Interviewer: The target is a DUF1971 domain-containing protein from an unclassified Nitrospira.

Target sequence: MMTEERSLPDDVEPSGKTPLFTNETVPDKILNHHELQAATWGLLTVEAGTVSFFRQGDDAPLAVILPEKPFVILPEEVHYVRLSEDAKFFVTFYKRAKS

Starting nanobody, numbered sequentially along the chain: EVQLVESGGGLVQPGRSLTLSCAASGFTVEDYEMGWYRQAPGKQRELVAAINVYFIAYADSVKGRFTISRDNAKNSIYLQMNSLRPEDTALYYCARERRLFHEKEDPVWGQGTQVTVSS

Folding the sequences together gives this model.
Amino acid sequence: MMTEERSLPDDVEPSGKTPLFTNETVPDKILNHHELQAATWGLLTVEAGTVSFFRQGDDAPLAVILPEKPFVILPEEVHYVRLSEDAKFFVTFYKRAKS
Amino acid sequence: EVQLVESGGGLVQPGRSLTLSCAASGFTVEDYEMGWYRQAPGKQRELVAAINVYFIAYADSVKGRFTISRDNAKNSIYLQMNSLRPEDTALYYCARERRLFHEKEDPVWGQGTQVTVSS
């Protein structure tokens, strides 16, 4: 099994971020299958509770994201998430710097 | 005045392709969540695809066959529909949803363009 490294490339910059989401405020599109655009990375940061990250087609989560342990979302990786009852999280988006 | 004008619908055989276009005026598409919806006779309107500057989402029934895209210079969004099936027959609507990550607001709809897939 080849372990892929999940880290932000050295040449990306913050481009924006979501509001802090809860179960009451998270868009349905985030809970359903979606993907980031090409050359767009996400850094999912949990402030409370947990967020489970699922890749398309998997029955088990790739990760259960905890506070103080941000998780990198790769470009074009189809995924969805599930939140614990007390979850609070946001995503910071990164794009490659323009050359 | 905010307007959305869909085009590109038609009658096609199963397995063929169509490209839908939505030209927007009165606002900048890049600032909003934009989407394609469809409504078949006797059914509720359903999301087909959505796009903003960070992500794209597709309904499971069209994933792998349809592609949403945005052209900021033309202030337009598109839906490339490949491998069309009879169950894709519907009136297709372009929608402007919320301003990116702002509070929910009522969508703005176009008048729709008919896609009919039959032998």

Designer: All structures and binding effects described here are computed predictions, not measurements.

Interviewer: The first variant makes Y54F and A57S in the binder's CDR2. What do those residues touch, and what happens?

Designer: Y54 hydrogen-bonds to the backbones of target S15 and Q37 and lies against F93 and K95, while binder A57 grazes target H33 and H34. Predicted binding is weaker, with no reliable pose. Losing the tyrosine hydroxyl may be responsible, though the mutations come together.

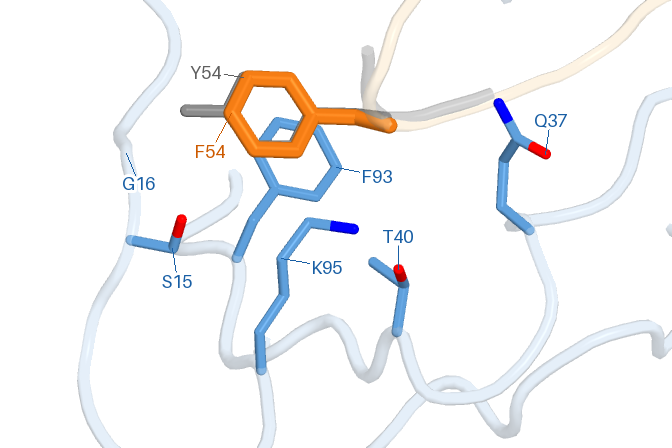
Y54F beside target S15, Q37, F93 and K95, with the old side chain gray, the new one orange and target residues blue. In every panel, a dashed line is a polar contact in that particular model; some don't hold up in repeat predictions, and the text doesn't count them.

Interviewer: Back on the starting design, what about Y58T, where the tyrosine only brushes target E35?

Designer: The modelled interaction gets stronger, making this the best design so far. T58 only skims target H33, but binder L47 now meets target K29, and binder F101 reaches target K17. A smaller side chain may let the nanobody settle closer.

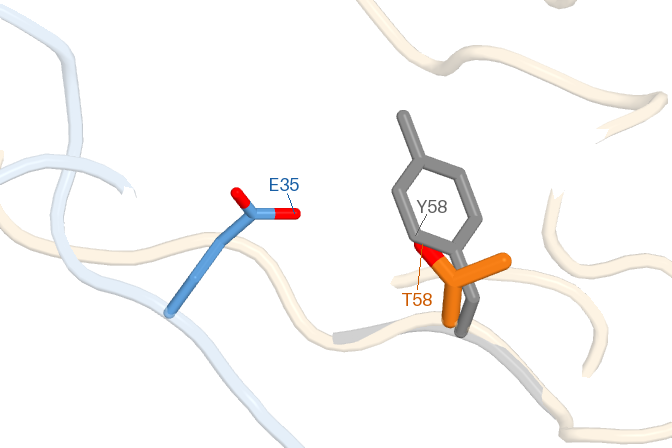
Y58T near target E35.

Interviewer: With T58 carried forward, how do V53G, Y54K, F55L and T58N fare?

Designer: V53 makes a backbone hydrogen bond to target K95, which Y54 also touches, and F55 rests against target K29, I30 and L36. The variant is strongly disfavored by the calculation and has no dependable placement. Removing both aromatic rings probably costs much of the packing.

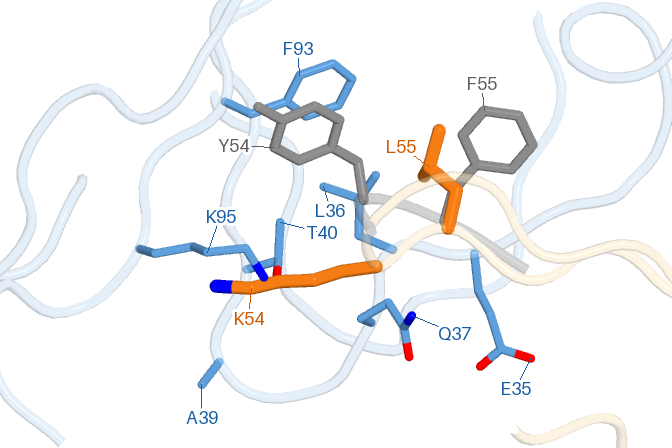
Y54K and F55L laid onto the earlier pose, near target L36, Q37, F93 and K95.

Interviewer: And V53A, Y54F, A57L and T58Y?

Designer: Besides changing both partners of target K95, these replace A57, now against target K29, and T58, near target H33. They are predicted to destabilize the complex greatly. No trustworthy pose emerges, so the missing hydroxyl and the added bulk at 57 and 58 remain only suspects.

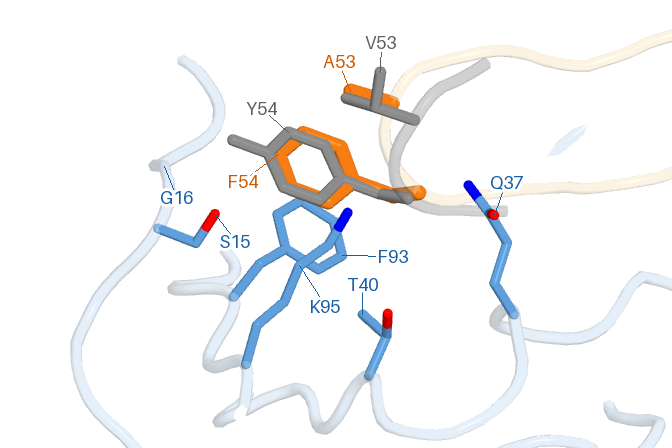
Y54F and V53A with target S15, Q37, F93 and K95.

Interviewer: What about V53N, Y54I and F55E, with E97Y in CDR3?

Designer: The CDR2 trio contacts target residues including K95, F93 and L36, while binder E97 grazes target K29. Predicted binding is weaker, and the pose is uncertain. A carboxylate at 55 would plausibly sit badly against the target's nonpolar I30 and L36, but its effect isn't isolated.

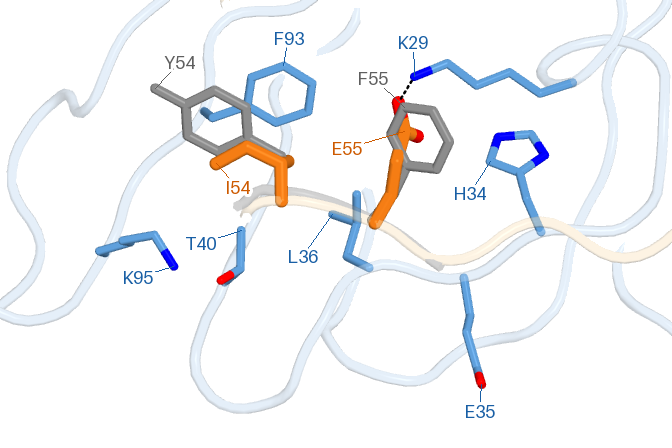
Y54I and F55E among target K29, L36, F93 and K95.

Interviewer: Binder E33, in CDR1, forms a salt bridge with target K29, which A57 also touches. What do E33D and A57S do?

Designer: Predicted binding is about the same, so they aren't kept. D33 preserves the salt bridge, and S57 lightly touches target K29, H33 and H34. Either acid seems able to reach the lysine.

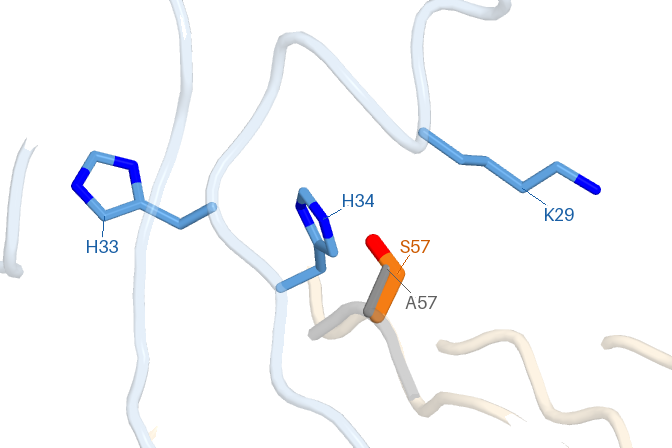
A57S beside target K29, H33 and H34.

Interviewer: How about Y54L and T58S, changing the ring against target F93 and the light contact with target H33?

Designer: The modelled interaction gets much weaker, with no convincing pose. Leucine offers neither a flat ring nor a hydroxyl, which I suspect matters more than trimming the threonine.

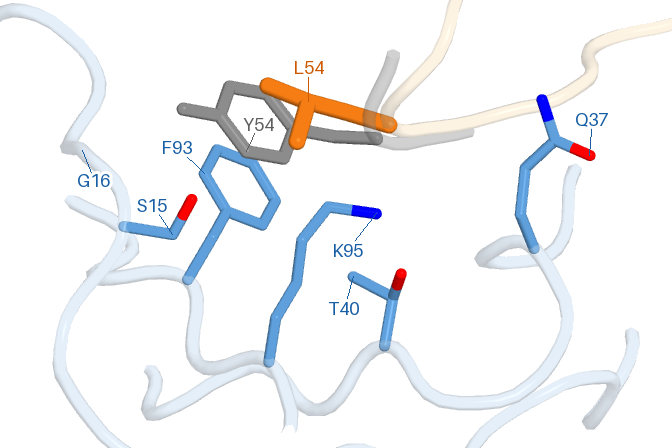
Y54L with target S15, T40, F93 and K95.

Interviewer: Suppose A57S, beside target K29, comes with F101L, whose ring lies on target K17 and T18?

Designer: The calculation shows no real preference, and Y58T alone remains the best design so far. S57 hydrogen-bonds to the backbone of target K29, and L101 contacts target G16, K17, T18 and F93. The added contacts bring no clear gain, but position 101 apparently needn't be aromatic.

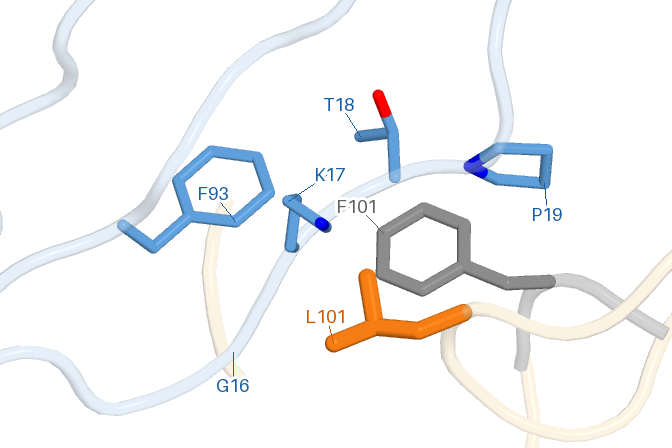
F101L near target G16, K17, T18 and F93.

Interviewer: What happens with F55H alone, at the contact with target K29, I30 and L36?

Designer: Predicted binding is far weaker, and the binder can't be placed reliably. Here a single mutation is responsible. Histidine is smaller and more polar, so this patch likely needs a hydrophobic ring.

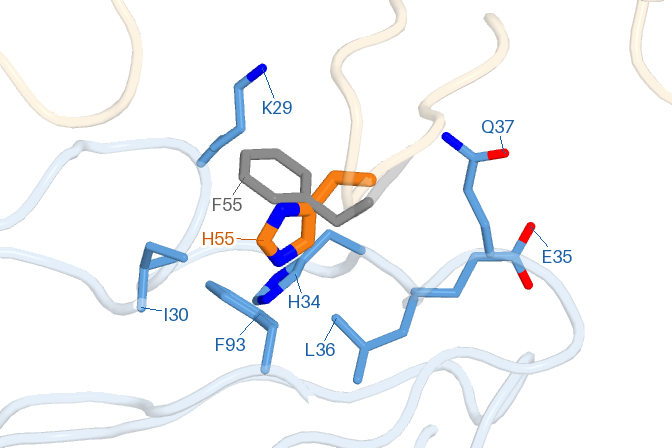
F55H among target K29, I30, H34 and L36.

Interviewer: And V53W with Y54I, where both original residues contact target K95?

Designer: The pair is heavily disfavored by the calculation, leaving no credible pose. Isoleucine can't replace the tyrosine's side-chain hydrogen bond, and tryptophan may crowd the loop.

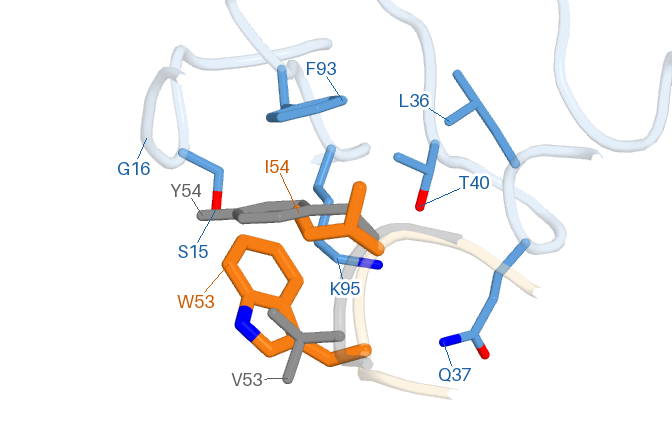
Y54I and V53W near target S15, Q37, F93 and K95.

Interviewer: What of E33Q, V53E, F55K and R98L?

Designer: E33 and F55 both engage target K29, V53 bonds to target K95, and R98 has no lasting contact. The modelled interaction gets far weaker, and its geometry is unresolved. Removing an acid and adding a positive charge near that first lysine could both hurt.

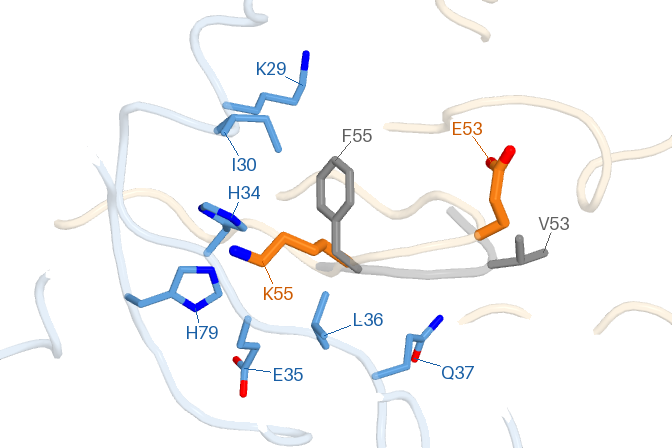
F55K and V53E laid onto the earlier pose, with target K29, I30, H34 and L36.

Interviewer: E33D and A57S return around target K29, now with L100F and F101S. What follows?

Designer: Beforehand, L100 has no stable partner, while F101 lies on target K17 and T18. The variant is predicted to stabilize the complex greatly and becomes the best design so far. F100 settles against target T18, P19 and F93, while S101 makes no lasting contact. D33 keeps its salt bridge, and S57 bonds to the backbone of target K29. Since E33D with A57S changed little earlier, shifting the ring to position 100 probably matters, perhaps in concert with them.

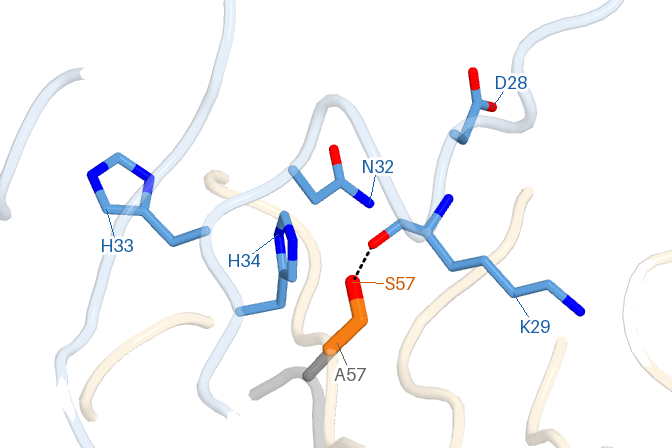
A57S with target D28, K29, N32, H33 and H34.

Interviewer: Building on that, what about F100N and H102F, replacing that ring and a histidine touching target T25?

Designer: Predicted binding is weaker. N100 disengages, and F102 takes over target T18, P19 and F93, while binder Y54 loses a hydrogen bond to target S15. Filling the patch from position 102 may pull the binder into a poorer fit.

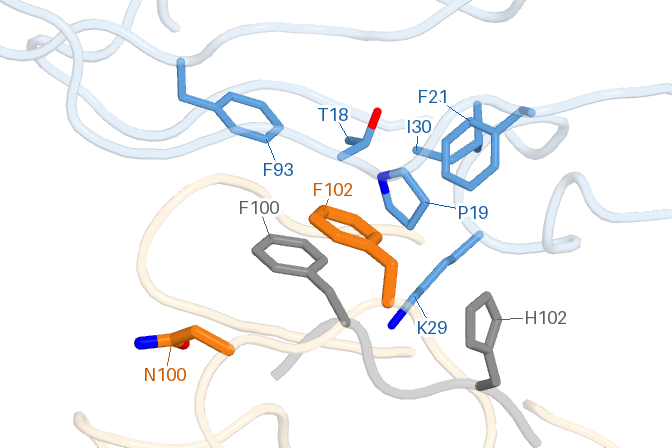
H102F and F100N near target T18, P19 and F93, with the old binder laid onto the new pose.

Interviewer: How do V53A, Y54F, S101W and E105Y compare?

Designer: V53 bonds to target K95 and Y54 to target S15, while the other two have no regular partners. The calculation strongly disfavors the variant. The backbone bonds at 53 and 54 survive, as does the ring's packing, but the hydrogen bonds to target S15 vanish and binder F100 leaves target P19. W101 merely brushes target K17 and P19, and Y105 stays free. Suspicion again falls on the missing hydroxyl.

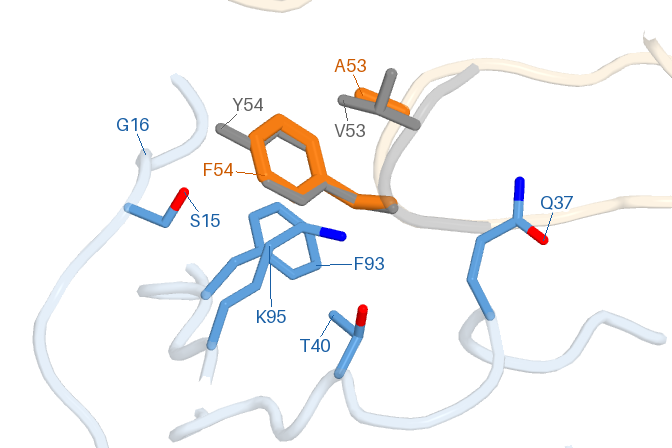
Y54F and V53A beside target S15, G16, T40, F93 and K95.

Interviewer: Binder F55 now sits among target K29, I30, H34, L36 and F93. What does F55Y do?

Designer: It is predicted to destabilize the complex. Y55 keeps the same neighbors, but binder F100 loses target P19. The added hydroxyl gains no hydrogen bond to the target and may be awkward to bury.

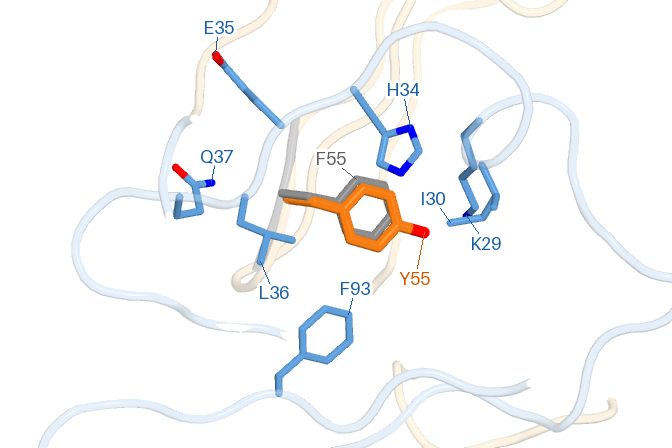
F55Y among target K29, I30, H34, L36 and F93.

Interviewer: And E30D, D33E, Y54F and H102D?

Designer: E30 has no steady partner, while D33, Y54 and H102 contact target K29, S15 and T25, respectively. Predicted binding is much weaker. E33 retains the salt bridge, but F54 loses the hydrogen bonds to S15 and D102 disengages. Binder A50 and E97 also lose their contacts with target K29, and F100 with target P19, so the cost is probably shared.

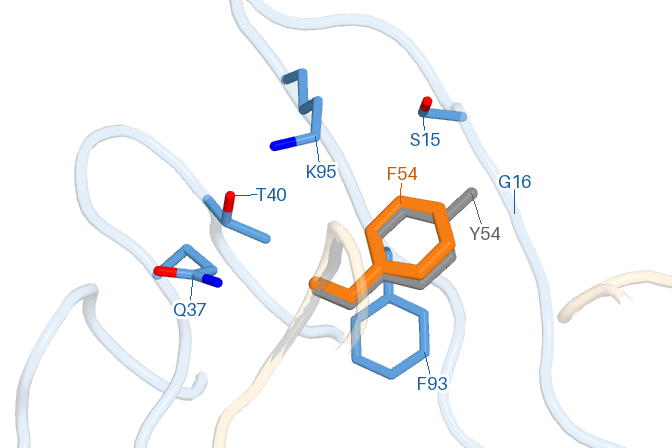
Y54F near target S15, Q37, T40, F93 and K95.

Interviewer: What about V53A and E103P? V53 bonds through its backbone to target K95, and E103 has no persistent contact.

Designer: The modelled interaction gets stronger, and both mutations are kept. A53 retains the backbone bond and P103 stays off the target, while binder F100 gains target P27 and K29. Proline may steady CDR3, but the mutated residues' own contacts don't explain the gain, and neither can be credited alone.

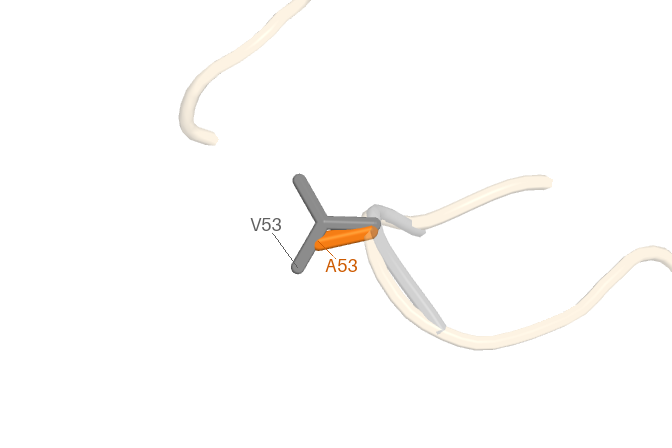
V53A, with no target residue close enough to be drawn.

Interviewer: Which design is best overall?

Designer: That one, carrying E33D, V53A, A57S, Y58T, L100F, F101S and E103P. Its predicted binding is far stronger than the starting design's, and its interface is modelled with confidence.

Final sequence: EVQLVESGGGLVQPGRSLTLSCAASGFTVEDYDMGWYRQAPGKQRELVAAINAYFISTADSVKGRFTISRDNAKNSIYLQMNSLRPEDTALYYCARERRFSHPKEDPVWGQGTQVTVSS

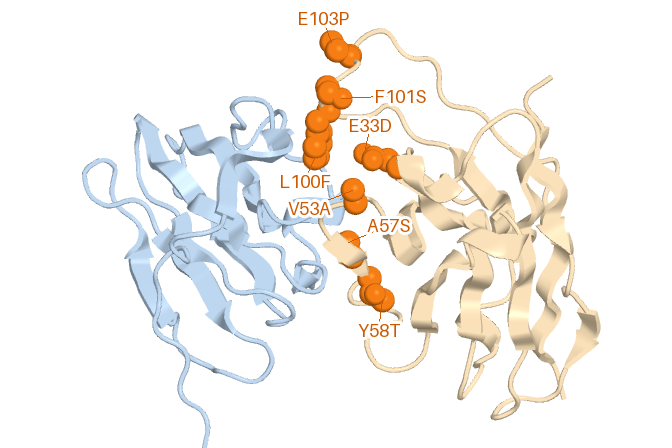
The final complex, with the target pale blue, the binder pale orange and side chains that differ from the start as orange spheres.

Interviewer: So what does this target want from a binder?

Designer: The predictions favor aromatic anchors. Tyrosine at 54 lies against target F93 and K95 and hydrogen-bonds to S15. Every variant replacing it fares worse, though none changes it alone. Phenylalanine at 55 suits the nonpolar patch around target I30 and L36, and phenylalanine at 100 covers target T18, P19, F21 and P27.

They also favor surrounding target K29 with acids at binder positions 33 and 97 and a small residue at 57. Binder I56 and T58 pair backbone to backbone with target E35 and H33, and threonine is preferred to tyrosine at 58. Small side chains suffice at 53 and 101.

They argue against removing the hydroxyl at 54, adding polarity or charge at 55, and moving the CDR3 ring from 100 to 102.